User: What surface of the target does this nanobody cover?

Expert: It covers several strands and an adjoining loop of large ribosomal subunit protein bL21 from Fervidobacterium nodosum, a patch mixing hydrophobic side chains with acidic ones. All structures and binding changes here come from computation, and none has been checked by measurement.

User: These are the sequences.

Target: MYAIVENGGKQYKVEVGHLLHTEKMNGVAQGDKVVLDKVVLVKTDDGKVLVGKPYLTNVTITGIVVEHARARKILVGQFIPRKGHKTIKGHRQWYTTIKIENIEIK

Starting nanobody: EVQLVESGGGLVQTGDSLRLSCAASGSDIGIYTLAWFRQAPGKQRELVARVSTSGSTEYADFAKVRFTISRDTAKQTVYLQMSSLRPEDTAVYYCAVPLVFGNYWGQGTQVTVSS

Predicted structure:
Amino acid sequence: MYAIVENGGKQYKVEVGHLLHTEKMNGVAQGDKVVLDKVVLVKTDDGKVLVGKPYLTNVTITGIVVEHARARKILVGQFIPRKGHKTIKGHRQWYTTIKIENIEIK
Amino acid sequence: EVQLVESGGGLVQTGDSLRLSCAASGSDIGIYTLAWFRQAPGKQRELVARVSTSGSTEYADFAKVRFTISRDTAKQTVYLQMSSLRPEDTAVYYCAVPLVFGNYWGQGTQVTVSS
Repeated sequence: MYAIVENGGKQYKVEVGHLLHTEKMNGVAQGDKVVLDKVVLVKTDDGKVLVGKPYLTNVTITGIVVEHARARKILVGQFIPRKGHKTIKGHRQWYTTIKIENIEIK
Repeated sequence: EVQLVESGGGLVQTGDSLRLSCAASGSDIGIYTLAWFRQAPGKQRELVARVSTSGSTEYADFAKVRFTISRDTAKQTVYLQMSSLRPEDTAVYYCAVPLVFGNYWGQGTQVTVSS
């Protein structure tokens, strides 16, 4: 089972048990439960595809904050350096790591 | 989606106490971490306090002694008790639900502390 979520015109695939690296979240600490909103699609394990119009309102995605840390390298899956493109190098940015705990369809 | 409505702001004197309330609707807030933020004129919005789903709290340094966050899950409400208010506490106070991408925000309530 996976879901597609939207942020800033971009789409992200999320699955239970995977880690998501995002910009530092203010107002949460390690161990807090957090919600991922704007679910556009869910593909179930039995192959059904639920599609939002534009968002699914009956789907709740929850995660748990694993850590807040400063970046030392490019995050997997979202930032691939390309020739001729600006990348964030040498400047350490704070990020939050979220473990996806549940995708619930009500 | 959660809708948040703050209340309890106003004009007070240095040294006064004030209790802010945030009423939530739209879904059960028992599954969310809740927070208060504030924004003074010309400044960035900053965290004041948060309360987790288990009741664990954390405060900004300026708030640790003077402010208390609490939640009432039965009333779907989060509170900020502010004491010993100072002119530096003058700001718009926002109730928030932190999300992985962004926040749900209320419209804010003005707190003005005169000397």

How do they meet?

Expert: Residues are numbered sequentially along each chain, not by an antibody scheme. The binder's CDR3 reaches a hydrophobic cluster around the target's Met25, Val34, Leu36 and Ile98. CDR1, CDR2 and two framework residues cover much of the target's stretch from Asn26 to Val35.

User: What happens in the first trial, Y32V+V100L?

Expert: The binder's Tyr32, in CDR1, rests on the target's Val35. Its Val100, in CDR3, sits in that cluster and forms a backbone hydrogen bond with Val35. The pair gives a poorer predicted binder, with no reliable docking. Lost aromatic surface or crowding by leucine could each be responsible.

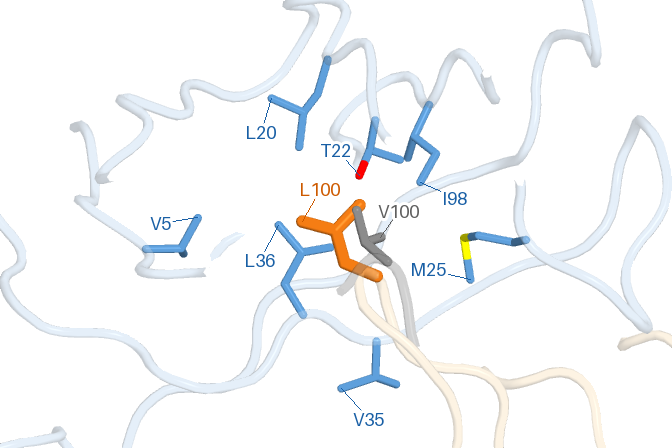
V100L near the target's Met25, Leu36 and Ile98, with the old side chain gray, the new one orange and target residues blue. Here and below, any dashes link polar atoms that lie close in one sampled model; the text goes by what most predictions agree on, which may be fewer bonds.

User: And E58A?

Expert: Glu58, in the binder's CDR2, only grazes the target's Ala29. This is a better predicted binder and becomes the best design so far. Alanine makes no lasting contact, and the binder's Arg50 loses touch with the target's Val28, so contacts don't explain the gain. Removing negative charge near the target's Asp32 may help.

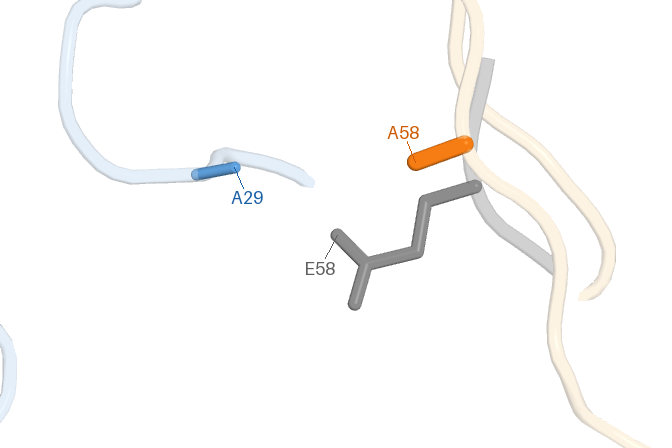
E58A beside the target's Ala29.

User: What does Y32R do?

Expert: It replaces the binder ring lying against the target's Val35. Against the best design so far, it is a poorer predicted binder. Arginine keeps that contact and forms a salt bridge with the target's Asp37, while the binder's Asp28 reaches the target's Thr60 and Lys106. However, the binder's Thr33 and Val100 lose their hydrogen bonds to the target backbone, which probably outweighs the new pairings.

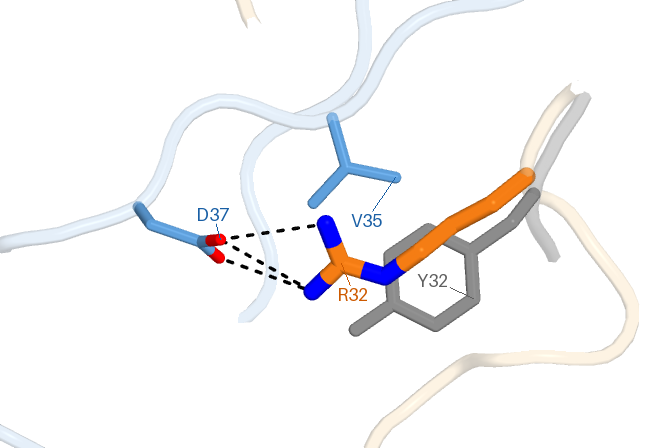
Y32R with the target's Val35 and Asp37.

User: How about T33W+S52G?

Expert: The binder's Thr33, in CDR1, hydrogen-bonds to the backbone of the target's Lys33, and its Ser52, in CDR2, brushes the target's Asp32. A far poorer predicted binder results, and the model cannot place it with confidence. Tryptophan may be too bulky, or glycine may loosen CDR2.

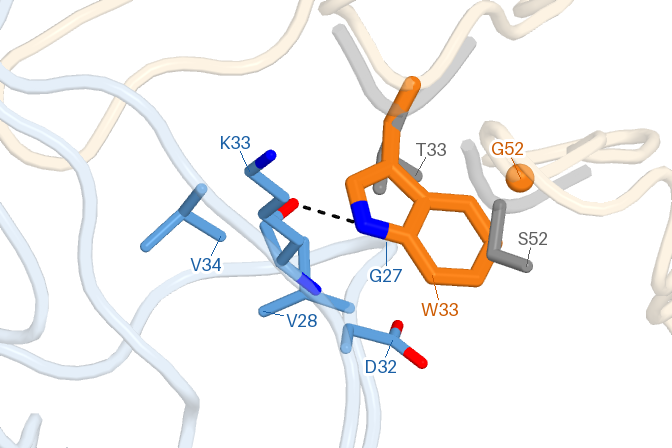
T33W+S52G near the target's Val28, Asp32 and Lys33.

User: What about P98I?

Expert: Pro98, in the binder's CDR3, leans on the target's Gly27 and Val28. Predicted binding is about the same, and the swap is not kept. Isoleucine holds only Val28, while the binder's Leu99 and Phe101 gain contact with the target's Val35 and Leu20, respectively. These changes seem to balance.

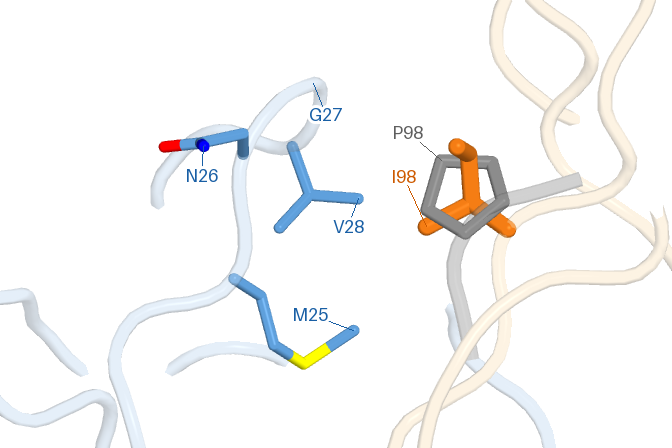
P98I beside the target's Gly27 and Val28.

User: And R50L+S52T?

Expert: The binder's Arg50, in CDR2, lies against the target's Gly27 and forms a salt bridge with Asp32, which the binder's Ser52 just skims. This pair makes a much poorer predicted binder with no dependable placement. Leucine cannot pair with a carboxylate, a plausible cause, though threonine may contribute.

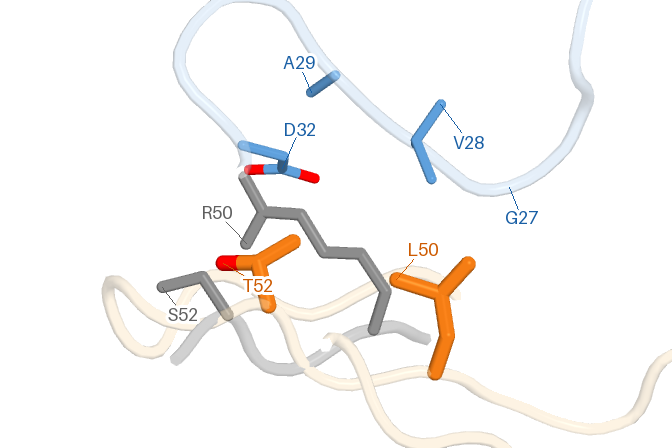
R50L+S52T near the target's Gly27 and Asp32.

User: How does A35Y+S52N fare?

Expert: Both old binder residues make only glancing contact, Ala35 in CDR1 with the target's Gly27 and Ser52 with its Asp32. The design is a far poorer predicted binder, and its position on the target is uncertain. A tyrosine may not fit where alanine does, but this trial cannot separate the swaps.

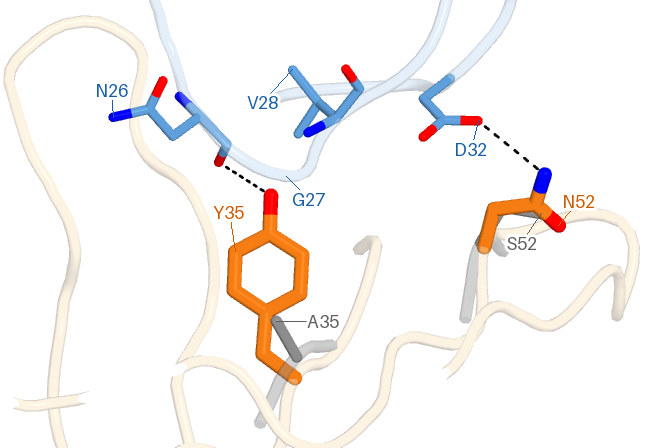
A35Y+S52N near the target's Gly27 and Asp32.

User: What happens with R50K+T53A?

Expert: The binder's Arg50 pairs with the target's Asp32, and Thr53, also in CDR2, lightly meets the target's Lys33. Together the swaps yield a much poorer predicted binder with no clear docking. Lysine keeps the charge, so arginine's reach and flat hydrogen-bonding head may matter, although losing threonine could also hurt.

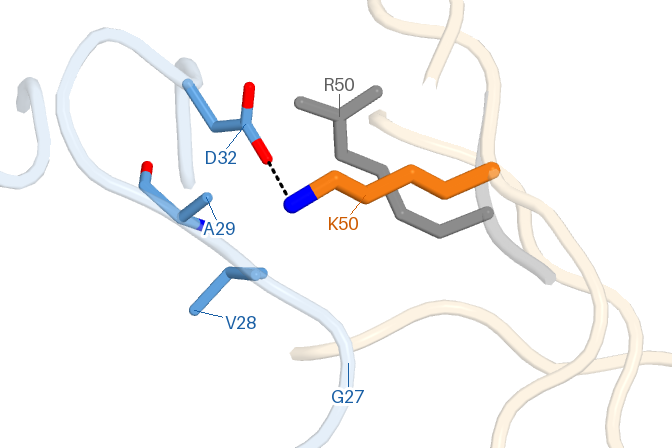
R50K near the target's Gly27 and Asp32.

User: And V100E?

Expert: The binder's Val100 nestles among the target's Met25, Val34, Leu36 and Ile98. With glutamate, it is a far poorer predicted binder, and no trustworthy complex emerges. Burying a charge among hydrophobic side chains is costly, and the target's nearby Asp37 may add repulsion.

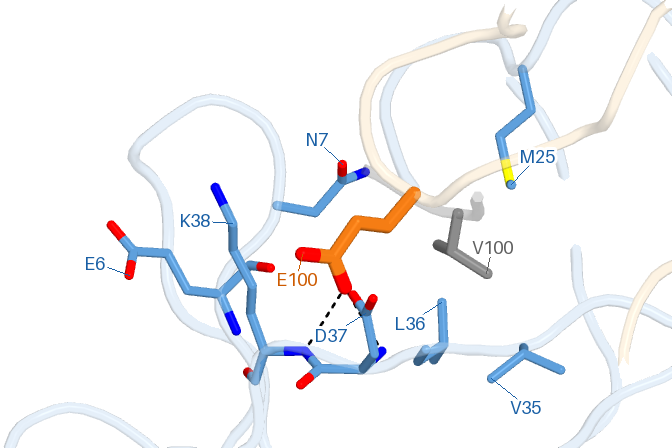
V100E near the target's Met25, Leu36 and Asp37.

User: What does S52N+L99M do?

Expert: The binder's Ser52 hardly reaches the target's Asp32, and Leu99, in CDR3, only skims the target's Met25, Val35 and Asp37. This gives a better predicted binder, now the best design so far, with E58A retained. Asparagine hydrogen-bonds to Asp32, and flexible methionine settles against Val35 and Asp37. Either firmer contact could supply the gain. Asparagine's tolerance here also makes A35Y the likelier cause of that earlier loss.

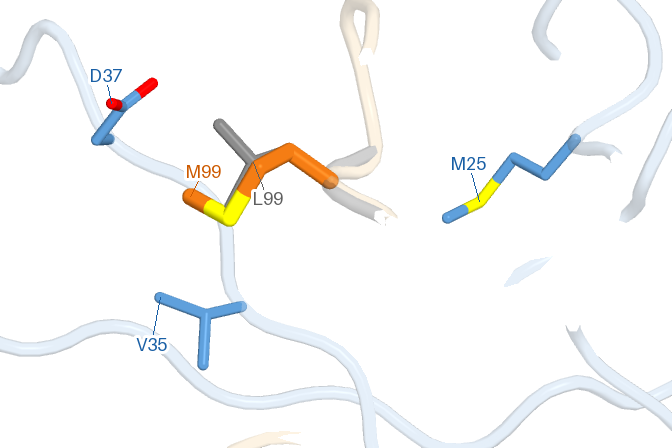
L99M with the target's Met25, Val35 and Asp37.

User: How does Y32R behave on this background?

Expert: The binder's Tyr32 still rests on the target's Val35. Replacing it makes a far poorer predicted binder. Arginine again bridges to the target's Asp37, and the binder's Asp28 reaches the target's Thr60 and Lys106. The same two hydrogen bonds to the target backbone disappear, suggesting that the binder shifts out of a more favorable position.

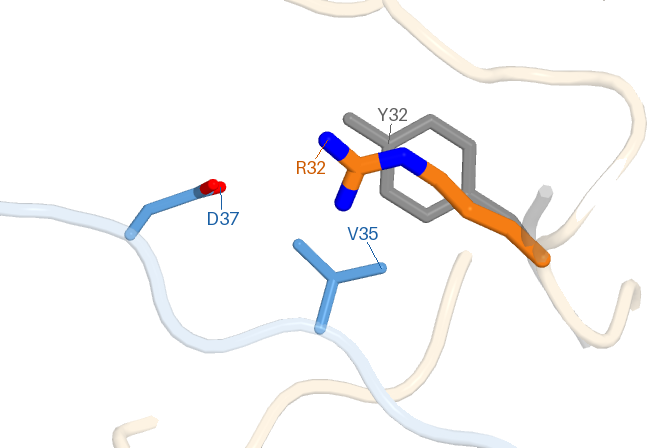
Y32R beside the target's Val35 and Asp37.

User: And Y32R+N52S?

Expert: The binder's Tyr32 covers the target's Val35, while its Asn52 hydrogen-bonds to the target's Asp32. The outcome is a much poorer predicted binder than the best design so far. Serine only brushes Asp32, and arginine again gains its salt bridge as both bonds to the backbone vanish. The recurring pattern points to arginine, with serine's share unclear.

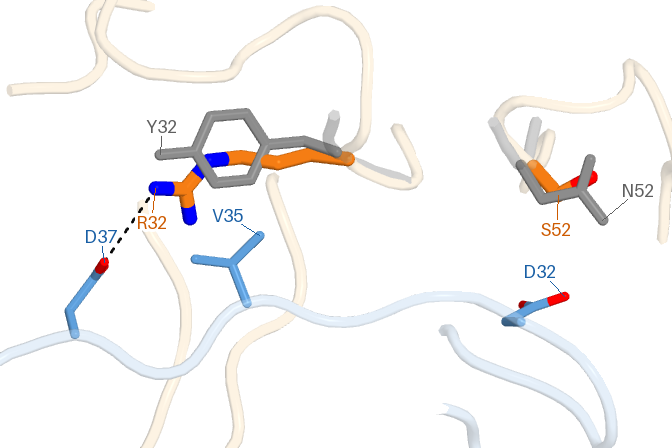
Y32R+N52S with the target's Asp32, Val35 and Asp37.

User: What about T33I+P98I?

Expert: The binder's Thr33 touches the target's Val28 and bonds to its Lys33 backbone, while the binder's Pro98 meets the target's Gly27 and Val28. The result is a better predicted binder, and both swaps join the best design so far. The binder's Ile33 gives up the hydrogen bond but lies against Val28 and Asp32. Its Ile98 touches Gly27, and its Arg50 gains a bond to that glycine's backbone. P98I alone changed little earlier, hinting that the added hydrophobic surface at position 33 helps, though the pair may work together.

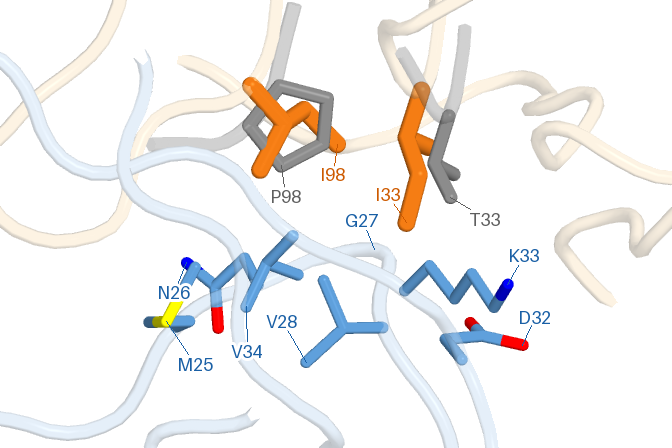
T33I+P98I near the target's Gly27, Val28 and Asp32.

User: And I33H?

Expert: The binder's Ile33 sits against the target's Val28 and Asp32. Histidine there makes a poorer predicted binder. It keeps both contacts and adds a hydrogen bond to the target's Gly27 backbone, while the binder's Ile98 shifts from Gly27 to Val28. A polar ring probably suits this spot less well than a branched hydrocarbon.

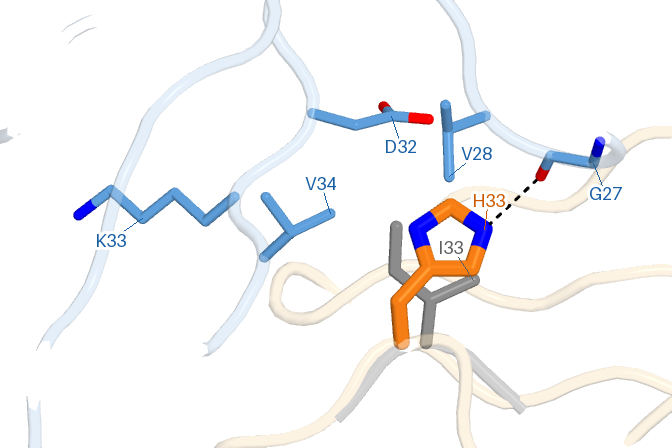
I33H with the target's Gly27, Val28 and Asp32.

User: How does M99I turn out?

Expert: The binder's Met99 spans the target's Val35 and Asp37. The variant is an equally good predicted binder, or nearly so, and methionine stays. Isoleucine keeps only the Asp37 contact, which suggests that touching Val35 from here adds little.

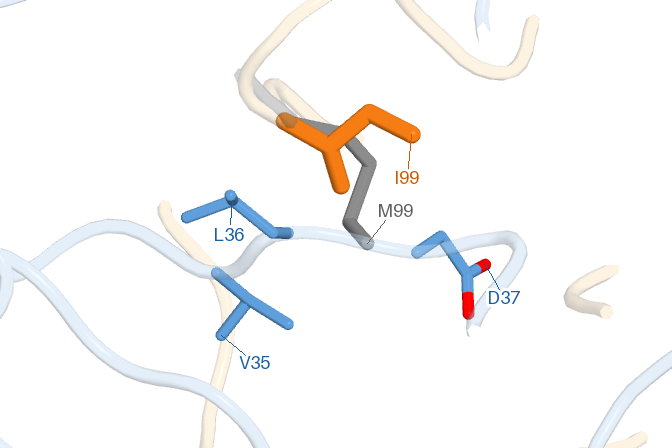
M99I beside the target's Val35 and Asp37.

User: What happens with I33V+V100Y?

Expert: The binder's Ile33 meets the target's Val28 and Asp32, and its Val100 contacts the target's Thr22, Met25, Val34, Val35, Leu36 and Ile98. This one is a poorer predicted binder. Valine at 33 keeps only Val28. Tyrosine retains the backbone bond and reaches the target's Leu20, but loses close contact with Met25, Val34 and Val35. The binder's Phe101 leaves Leu20, and its Arg50 loses the bond to Gly27. The ring may displace its neighbor, though the shorter valine could also cost something.

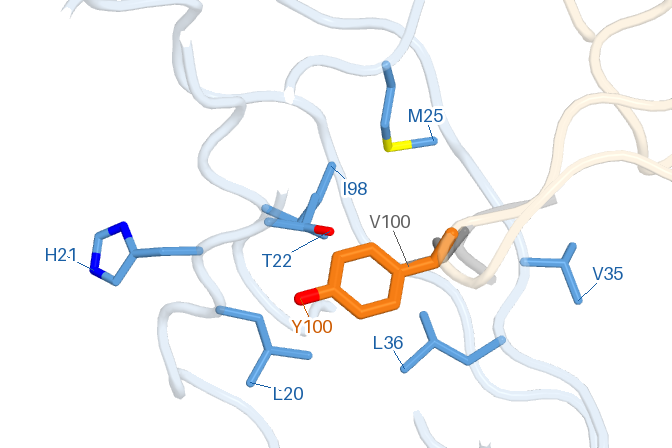
V100Y near the target's Leu20, Thr22, Leu36 and Ile98.

User: And Y32T+V100N?

Expert: The binder's Tyr32 lies on the target's Val35, and its Val100 fills the adjacent cluster. These swaps leave a far poorer predicted binder whose placement is unresolved. A polar amide probably fits badly among hydrophobic residues, and threonine offers less surface than tyrosine. Their effects cannot be separated.

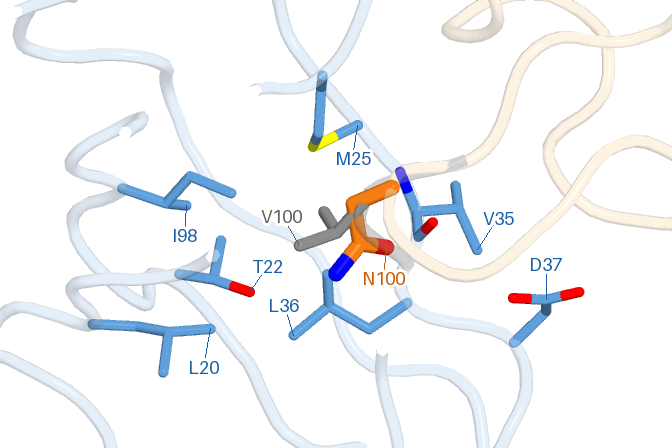
V100N near the target's Met25, Leu36 and Ile98.

User: What does Y104K do?

Expert: Tyr104, in the binder's CDR3, hydrogen-bonds to the target's Asp37. The design is neither a better nor a poorer predicted binder to any clear degree, so tyrosine stays. Lysine forms a salt bridge with the same aspartate, apparently trading one polar contact for another of similar worth.

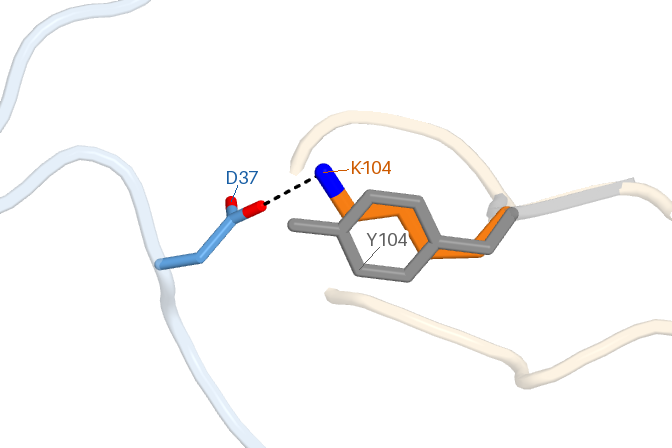
Y104K with the target's Asp37.

User: Which design comes out best overall?

Expert: It carries T33I+S52N+E58A+P98I+L99M. It is a far better predicted binder than the start, although confidence in its modelled interface is only moderate.

Final nanobody: EVQLVESGGGLVQTGDSLRLSCAASGSDIGIYILAWFRQAPGKQRELVARVNTSGSTAYADFAKVRFTISRDTAKQTVYLQMSSLRPEDTAVYYCAVIMVFGNYWGQGTQVTVSS

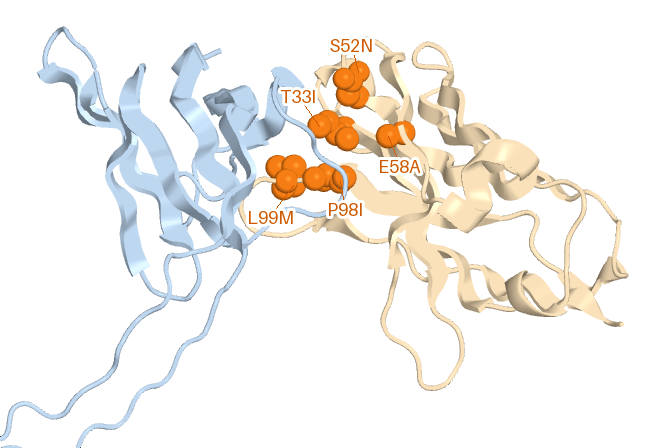
The final complex, with the target pale blue, the binder pale orange and side chains that differ from the start as orange spheres.

User: What does this target want from a binder?

Expert: The predictions favor a compact hydrophobic side chain at binder position 100, where valine fills the cluster around the target's Met25 and Leu36 and bonds backbone to backbone with Val35. Beside it, the binder's Phe101 covers the target's Val5, Asn7, Tyr12, Leu20 and Thr22, though no trial replaces it.

They also favor the binder's Tyr32 over the target's Val35, Ile33 against the target's Val28, and Arg50 and Asn52 as partners for the target's Asp32. Alanine is preferred to glutamate at binder position 58. There is more latitude at 98 (proline or isoleucine), 99 (methionine or isoleucine) and 104 (tyrosine or lysine).

The clearest things to avoid on the binder are glutamate at 100, arginine at 32 and histidine at 33. Other replacements at 32, 50 and 100, and large rings at 33 or 35, look risky but appear only in paired swaps. A new salt bridge or hydrogen bond is favored only as far as the surrounding fit allows.